# Fitting a nanobody to a bacterial DUF86 protein

This site on a bacterial DUF86 domain-containing protein mixes hydrophobic side chains, exposed backbone and acidic groups. A binder must cover the greasy surface while offering partners to the polar atoms it takes away from water.

Target sequence: MYFVDKDKLTQKLTYLQALTDDYHESKNNQYAFERIAQMLIESSVDIGNMIIDAFILRDPGNYKDVIDILELENVITKETQQAINKTINIRKQFTYNYTALDIKAIMPMFDDALPYYKQFIKEVTTFLQQENVPVTAFGKGEN

Starting nanobody: DVQLQASGGGSVQAGGSLRLSCVASQNLFSFFTMGWYRQVPGSQRERVALIRGDRTRYAGSVEGRFTISRDNAKNSIYLQMNNLKPEDSAVYYCRARSSGDYWGQGTQVTVSS

Predicted structure:
Amino acid sequence: MYFVDKDKLTQKLTYLQALTDDYHESKNNQYAFERIAQMLIESSVDIGNMIIDAFILRDPGNYKDVIDILELENVITKETQQAINKTINIRKQFTYNYTALDIKAIMPMFDDALPYYKQFIKEVTTFLQQENVPVTAFGKGEN
Amino acid sequence: DVQLQASGGGSVQAGGSLRLSCVASQNLFSFFTMGWYRQVPGSQRERVALIRGDRTRYAGSVEGRFTISRDNAKNSIYLQMNNLKPEDSAVYYCRARSSGDYWGQGTQVTVSS
């Protein structure tokens, strides 16, 4: 019996990987880009919350704290935390200002962050491996 | 730097009880996730119980039989192990994790049929 639902965590990491794989093609359709950009944020925070709960890490005070806690508890690097948090700062625009999104300003932010979302997946996977919660490998060469 | 010293292991008949202790070299804050892990030779280390503040988690195989606790004044955590079974035999390790990750030396628990 496991402290964390390994299958659920694998599903969420696989989904996040698929978002990163599809990111560049998504720029050809504004709605596809908006959805992928929003879900990069939401999926990474959701995975972070699962890890915080499963391993009883520091309790987050708000939504932005989740990625900070992962860094403070050495699940991810500072470099990854800083890059992802830049995109998290605009999370509410996707939720509440979706009719007025400034795609020209937003797209470069996600272009810069994308390698760190990929790095987040790798760093989380390594942490889980070290904690004996192996998740299935995933990526473009997978299935 | 945190040093952890585990003790209280030994040999006991099935159905018996043991209490493990882990003393830290410095004050353990609510910021550390403390825990007990166990390992049988040739197998991976298994999480047994975790504690942080008033939150606890147990492996399903020990829930209802084992109780993790802490005494901050004594810089210690404990594992009360009741109704012990032969499959509980292992080396038990204590751990303190936060930004750092500290392990104690093991203490052997042997449960005979």

All structures and binding effects here are computed, not measured. Numbering runs sequentially along each chain, without an antibody scheme. Residues belong to the binder unless marked as the target's, and each variant is built on and compared with the best design so far.

## CDR3 and the target's glutamates

Problem: How does changing Arg95 to Lys and Arg97 to Lys, both in CDR3, affect affinity?

Solution: It is predicted to fall sharply, and no reliable complex emerges. Arg95 forms a salt bridge with target Glu131, while Arg97 binds the side chain and backbone of target Glu73 and rests on target Phe127. Lysine keeps the charge, so the arginines' reach or multiple hydrogen-bond donors may matter.

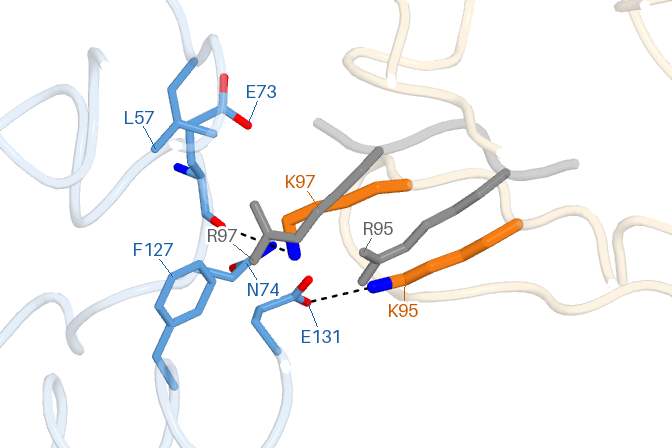
Arg95 to Lys and Arg97 to Lys near target Glu73 and Glu131, with old side chains gray, new ones orange and target residues blue. Only one of the repeated predictions is pictured each time, with dashes for its possible hydrogen bonds; the text counts only contacts that most of the models share.

Problem: Does Tyr58 to Thr in CDR2, with Ser99 to Arg in CDR3, raise, lower or preserve binding?

Solution: It raises predicted binding, and both replacements carry forward. Ser99 offers only a backbone hydrogen bond to target Asn74. Arginine bonds to that residue too, lies against target Leu72, and engages target Glu71 through a salt bridge and a backbone bond. Position 58 stays peripheral, Ala59 gains contact with target Phe3, and Arg52 loses its bond to the target's Ile56 backbone. The new charge pair is a plausible cause, though it is not tested alone.

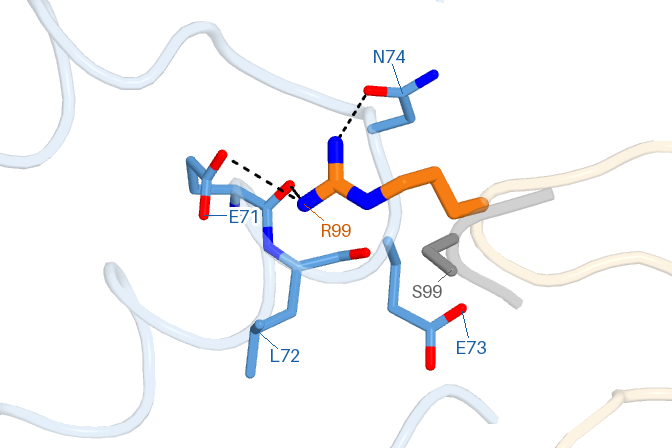
Ser99 to Arg beside target Glu71, Leu72 and Asn74.

## CDR2 and the hydrophobic patch

Problem: What follows from Leu50 to Phe in CDR2 and Arg97 to Pro in CDR3?

Solution: Decline, predicted to be steep, with no dependable pose. Leu50 nestles against target Phe3, Phe55 and Ile56, where a ring may be too bulky. Proline cannot supply Arg97's salt bridge, now made with target Glu131, and it constrains the loop.

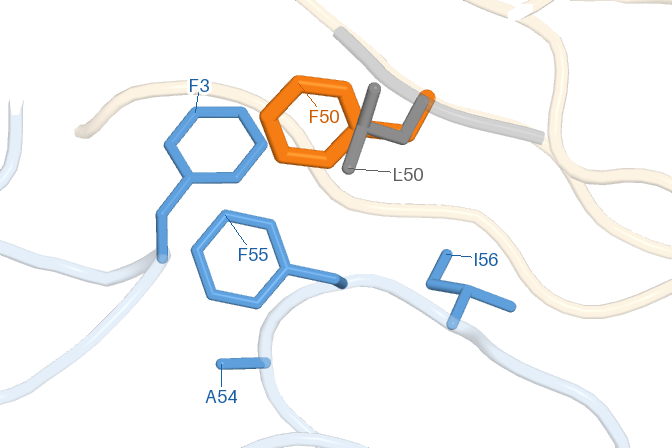
Leu50 to Phe, overlaid on the earlier pose, near target Phe3, Phe55 and Ile56.

Problem: True or false: with Leu50 to Arg and Arg57 to Leu in CDR2, the variant binds less tightly.

Solution: True, by a wide predicted margin, and its placement is uncertain. Arginine at 50 would bring charge into the hydrophobic patch. Leucine at 57 would forfeit Arg57's hydrogen bonds to the target backbone at Tyr2 and Asp53.

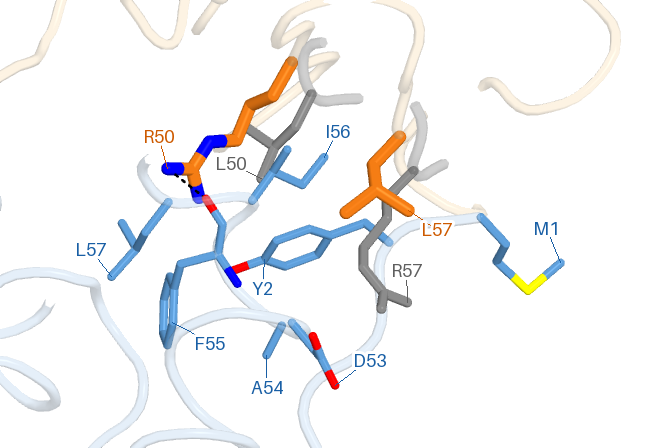
Leu50 to Arg and Arg57 to Leu near target Tyr2, Asp53 and Ile56.

Problem: Keep or cut Arg52 to Trp with Ala59 to Tyr, both in CDR2?

Solution: Cut; predicted binding is far worse, without a trustworthy pose. Arg52 stretches along target Ile56, Leu57 and Arg58 and pairs with target Glu73, a salt bridge tryptophan cannot make. Tyrosine may also crowd target Phe3, which Ala59 touches.

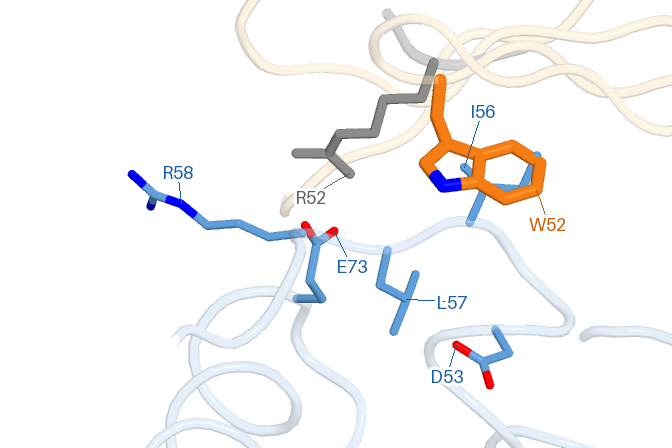
Arg52 to Trp, overlaid on the earlier pose, near target Ile56, Arg58 and Glu73.

## Around the target's exposed backbone

Problem: What happens to affinity with Thr33 to Tyr in CDR1 and Ala59 to Leu in CDR2?

Solution: It probably drops greatly, and no convincing complex forms. Thr33 hydrogen-bonds to the target's Ile56 backbone, whereas tyrosine would hold its hydroxyl much farther out. Leucine adds bulk beside target Phe3, so either replacement could be responsible.

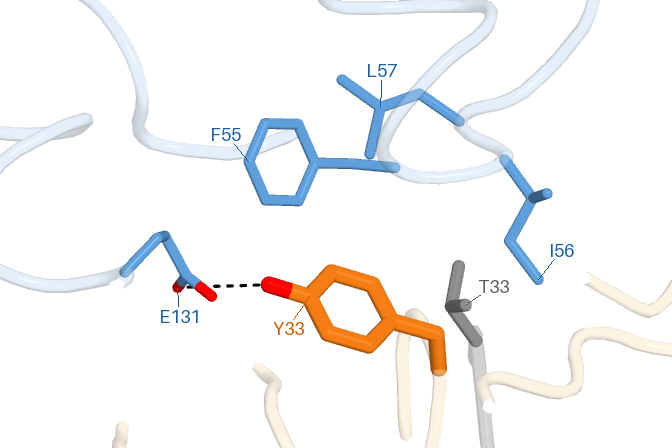
Thr33 to Tyr near target Phe55, Ile56 and Leu57.

Problem: Is binding raised, lowered or preserved by Arg52 to Lys in CDR2 and Ser98 to Val in CDR3?

Solution: Much lowered, in the prediction, with the pose unresolved. Lysine could in principle retain Arg52's salt bridge to target Glu73, but may fall short. Ser98 only grazes that glutamate, though branched valine might disturb the loop.

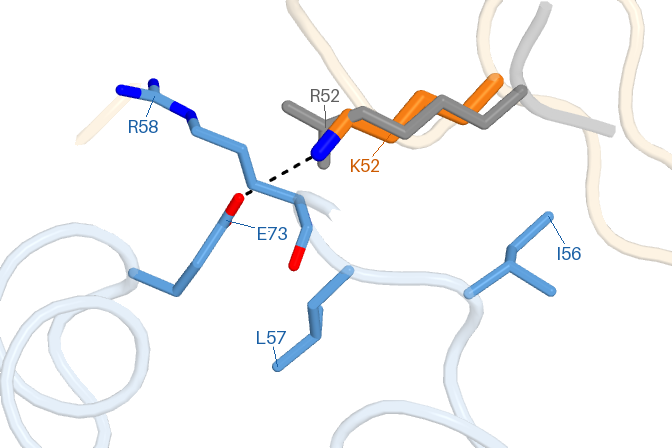
Arg52 to Lys near target Ile56, Arg58 and Glu73.

Problem: Which word describes the effect of Arg52 to Trp in CDR2 with Arg97 to Tyr in CDR3?

Solution: Decline, and a large one is predicted, with no credible pose. These arginines pair with target Glu73 and Glu131 respectively. Aromatic rings offer packing surface but probably cannot compensate for two lost charges.

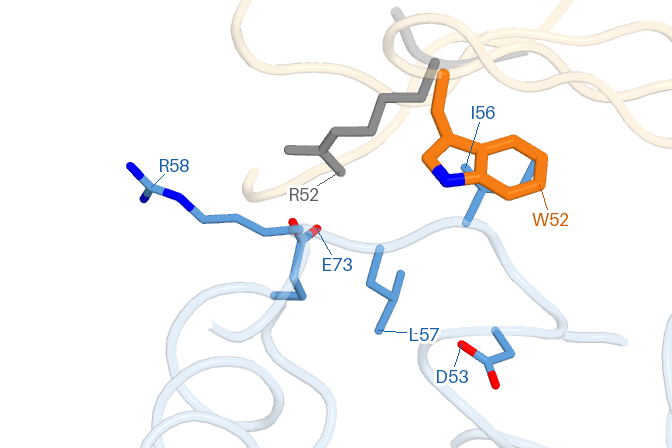
Arg52 to Trp, laid onto the earlier pose, beside target Leu57, Arg58 and Glu73.

Problem: True or false: Thr33 to Asn in CDR1 with Arg99 to Lys in CDR3 weakens binding.

Solution: True; modelled binding is much weaker. Asn33 bonds to the target backbone at Phe55 instead of Ile56, and Arg52 loses contact with target Arg58. Lys99 retains the contacts with target Glu71 and Leu72, but bonds to target Asn74 only through its own backbone. Either shift could be costly.

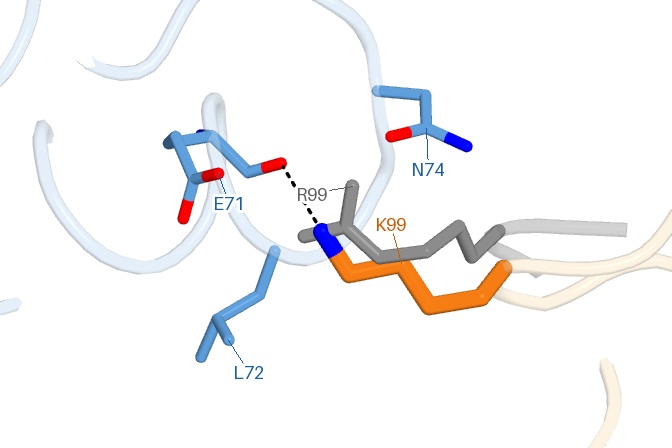
Arg99 to Lys beside target Glu71, Leu72 and Asn74.

Problem: Would you keep or cut Thr33 to Asn in CDR1 with Thr58 to Tyr in CDR2?

Solution: Cut; binding is expected to worsen greatly. Asn33 again moves the hydrogen bond to target Phe55, while the restored Tyr58 merely brushes the target's N-terminus. This casts suspicion on asparagine without isolating it.

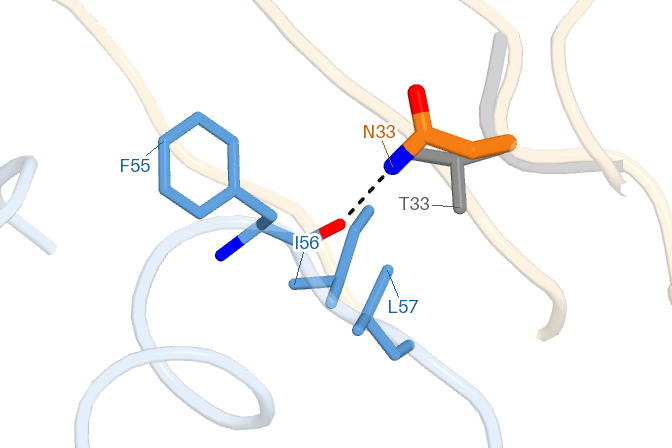
Thr33 to Asn beside target Phe55 and Ile56.

## Where hydrophobic and acidic surfaces meet

Problem: How do Leu50 to Ile in CDR2 and Arg97 to Asn in CDR3 change affinity?

Solution: They probably lower it greatly, leaving no reliable pose. Isoleucine branches nearer the backbone than leucine and may fit the hydrophobic patch differently. Short, neutral asparagine is unlikely to span target Glu73 and Glu131 as Arg97 does.

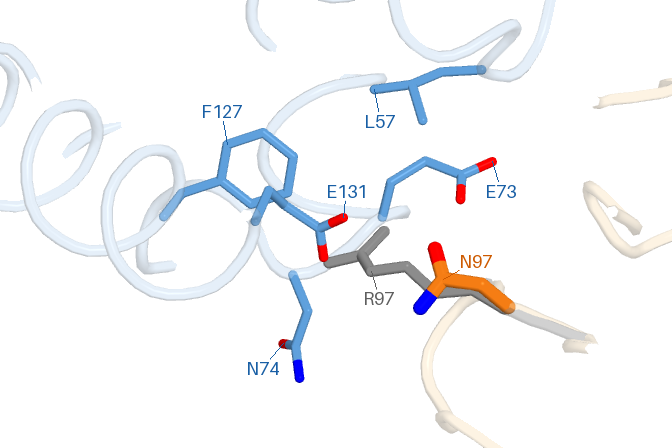
Arg97 to Asn, overlaid on the earlier pose, near target Glu73, Phe127 and Glu131.

Problem: Indicate whether Arg52 to Tyr in CDR2 with Arg97 to Lys in CDR3 raises, lowers or preserves binding.

Solution: It lowers predicted binding considerably. Tyr52 still touches target Ile56 and Arg58 but loses target Leu57 and the salt bridge. Lys97 retains only the bond to the target's Glu73 backbone. Arg99 also loosens its hold on target Glu71 and Leu72. A new hydrogen bond from Ser98 to target Arg58 apparently cannot offset these losses.

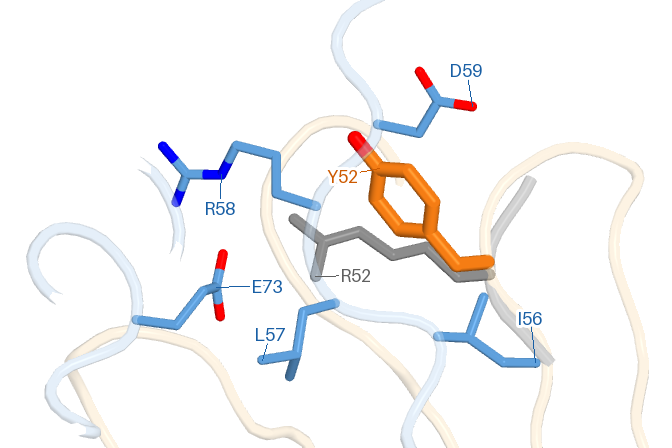
Arg52 to Tyr near target Ile56, Arg58 and Glu73.

Problem: Sum up Thr33 to Gln in CDR1 with Asp101 to Ala in CDR3.

Solution: Decline, according to the prediction. Gln33 shifts the backbone bond from target Ile56 to Phe55, and neither residue at 101 makes steady contact. Arg99 leaves target Leu72, yet Arg52 regains its bond to target Ile56 and Arg97 its salt bridge to target Glu73. These mixed changes do not clearly explain the result.

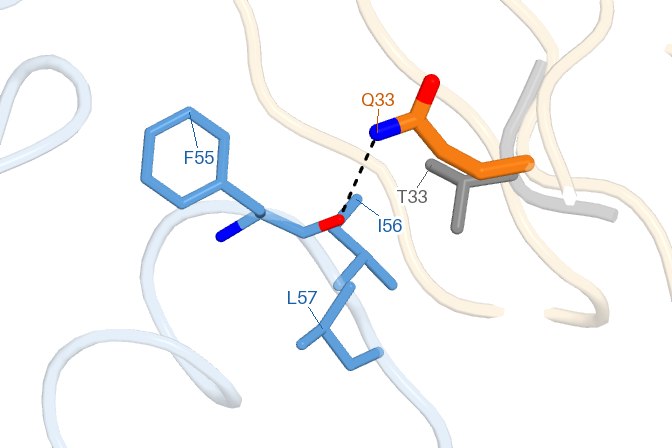
Thr33 to Gln beside target Phe55 and Ile56.

Problem: True or false: Arg57 to Val in CDR2 with Arg97 to Lys in CDR3 gives looser binding.

Solution: True; it is predicted to be far looser, with no settled pose. Valine lacks Arg57's hydrogen-bond donors and its length for covering target Phe3, Ala54 and Ile56. Lys97 has accompanied other losses, however, so the blame is unclear.

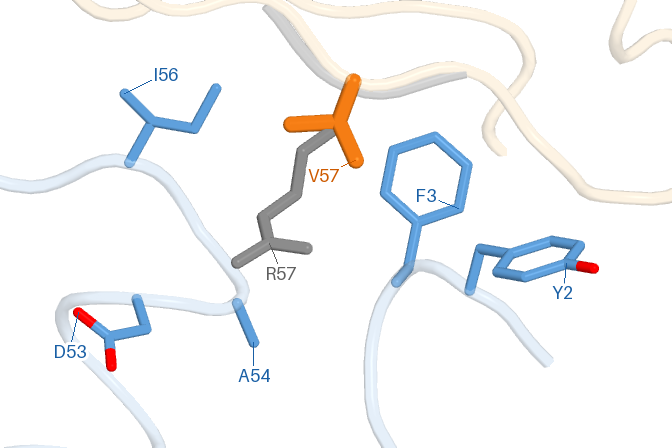
Arg57 to Val, overlaid on the earlier pose, near target Phe3, Asp53 and Ile56.

Problem: What is your call on Thr33 to Ile in CDR1 with Leu50 to Val in CDR2: keep or cut?

Solution: Cut; computed binding falls steeply and the pose is doubtful. Isoleucine has no hydroxyl for the target's Ile56 backbone, and the smaller valine may leave a gap against target Phe3 and Phe55.

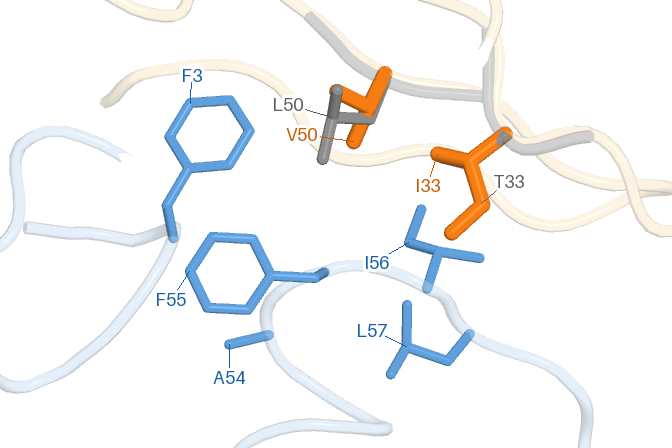
Thr33 to Ile and Leu50 to Val, overlaid on the earlier pose, near target Phe3, Phe55 and Ile56.

Problem: How is affinity affected by Ile51 to Thr and Arg57 to Lys, both in CDR2?

Solution: It probably rises, and both replacements carry forward. Lys57 preserves the packing against target Phe3, Ala54 and Ile56, trading two bonds to the target backbone for a salt bridge with target Asp53. Arg97 also recovers its salt bridge to target Glu73. Position 51 only skims target Ile56 either way, so the charge pairs are a plausible explanation, though neither replacement is isolated.

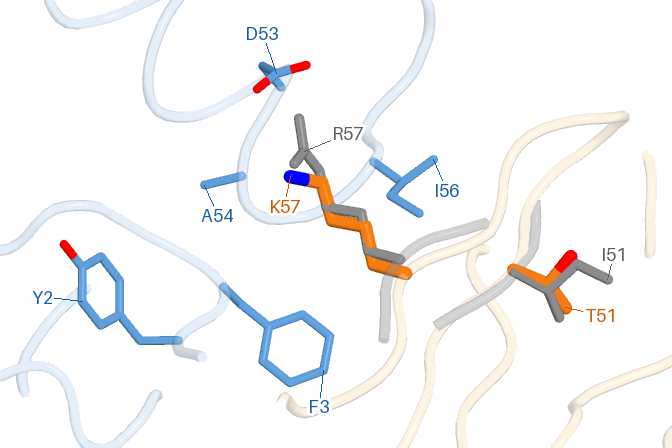
Ile51 to Thr and Arg57 to Lys near target Phe3, Asp53 and Ile56.

## What the target asks of a binder

The best design overall carries Thr51, Lys57, Thr58 and Arg99. Its interface is modelled with confidence, and it is predicted to bind far better than the start.

Final sequence: DVQLQASGGGSVQAGGSLRLSCVASQNLFSFFTMGWYRQVPGSQRERVALTRGDRTKTAGSVEGRFTISRDNAKNSIYLQMNNLKPEDSAVYYCRARSRGDYWGQGTQVTVSS

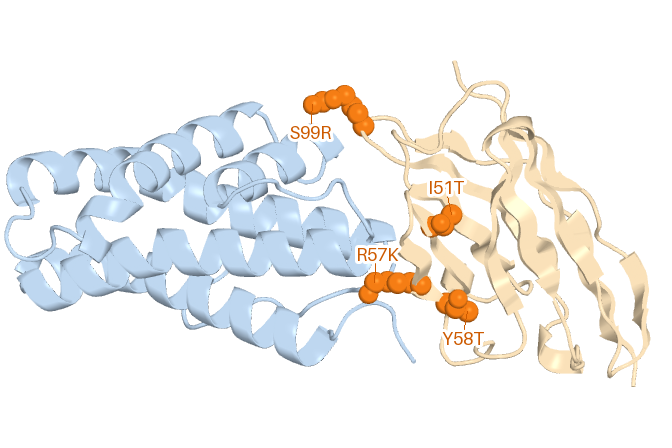
The final complex, with target pale blue, binder pale orange and side chains that differ from the start as orange spheres.

The predictions favor a closely fitted hydrophobic center ringed by long, positive side chains. Leu50 covers target Phe3, Phe55 and Ile56, with little Ala59 alongside, and Thr33 supplies a short hydroxyl for the target's Ile56 backbone. Arg52 and Arg97 pair with target Glu73, Arg95 and Arg97 with target Glu131, Arg99 with target Glu71, and Lys57 with target Asp53. Arg55 and framework Arg47, never varied, add further salt bridges.

Because replacements come in pairs, individual preferences remain inferences. Still, the predictions argue against resizing Leu50 or Thr33, enlarging Ala59, or removing positive charge at 52, 57 or 97. They also caution against treating lysine and arginine as interchangeable: lysine appears in an improved design at 57, but only in poorer ones at 52, 95, 97 and 99.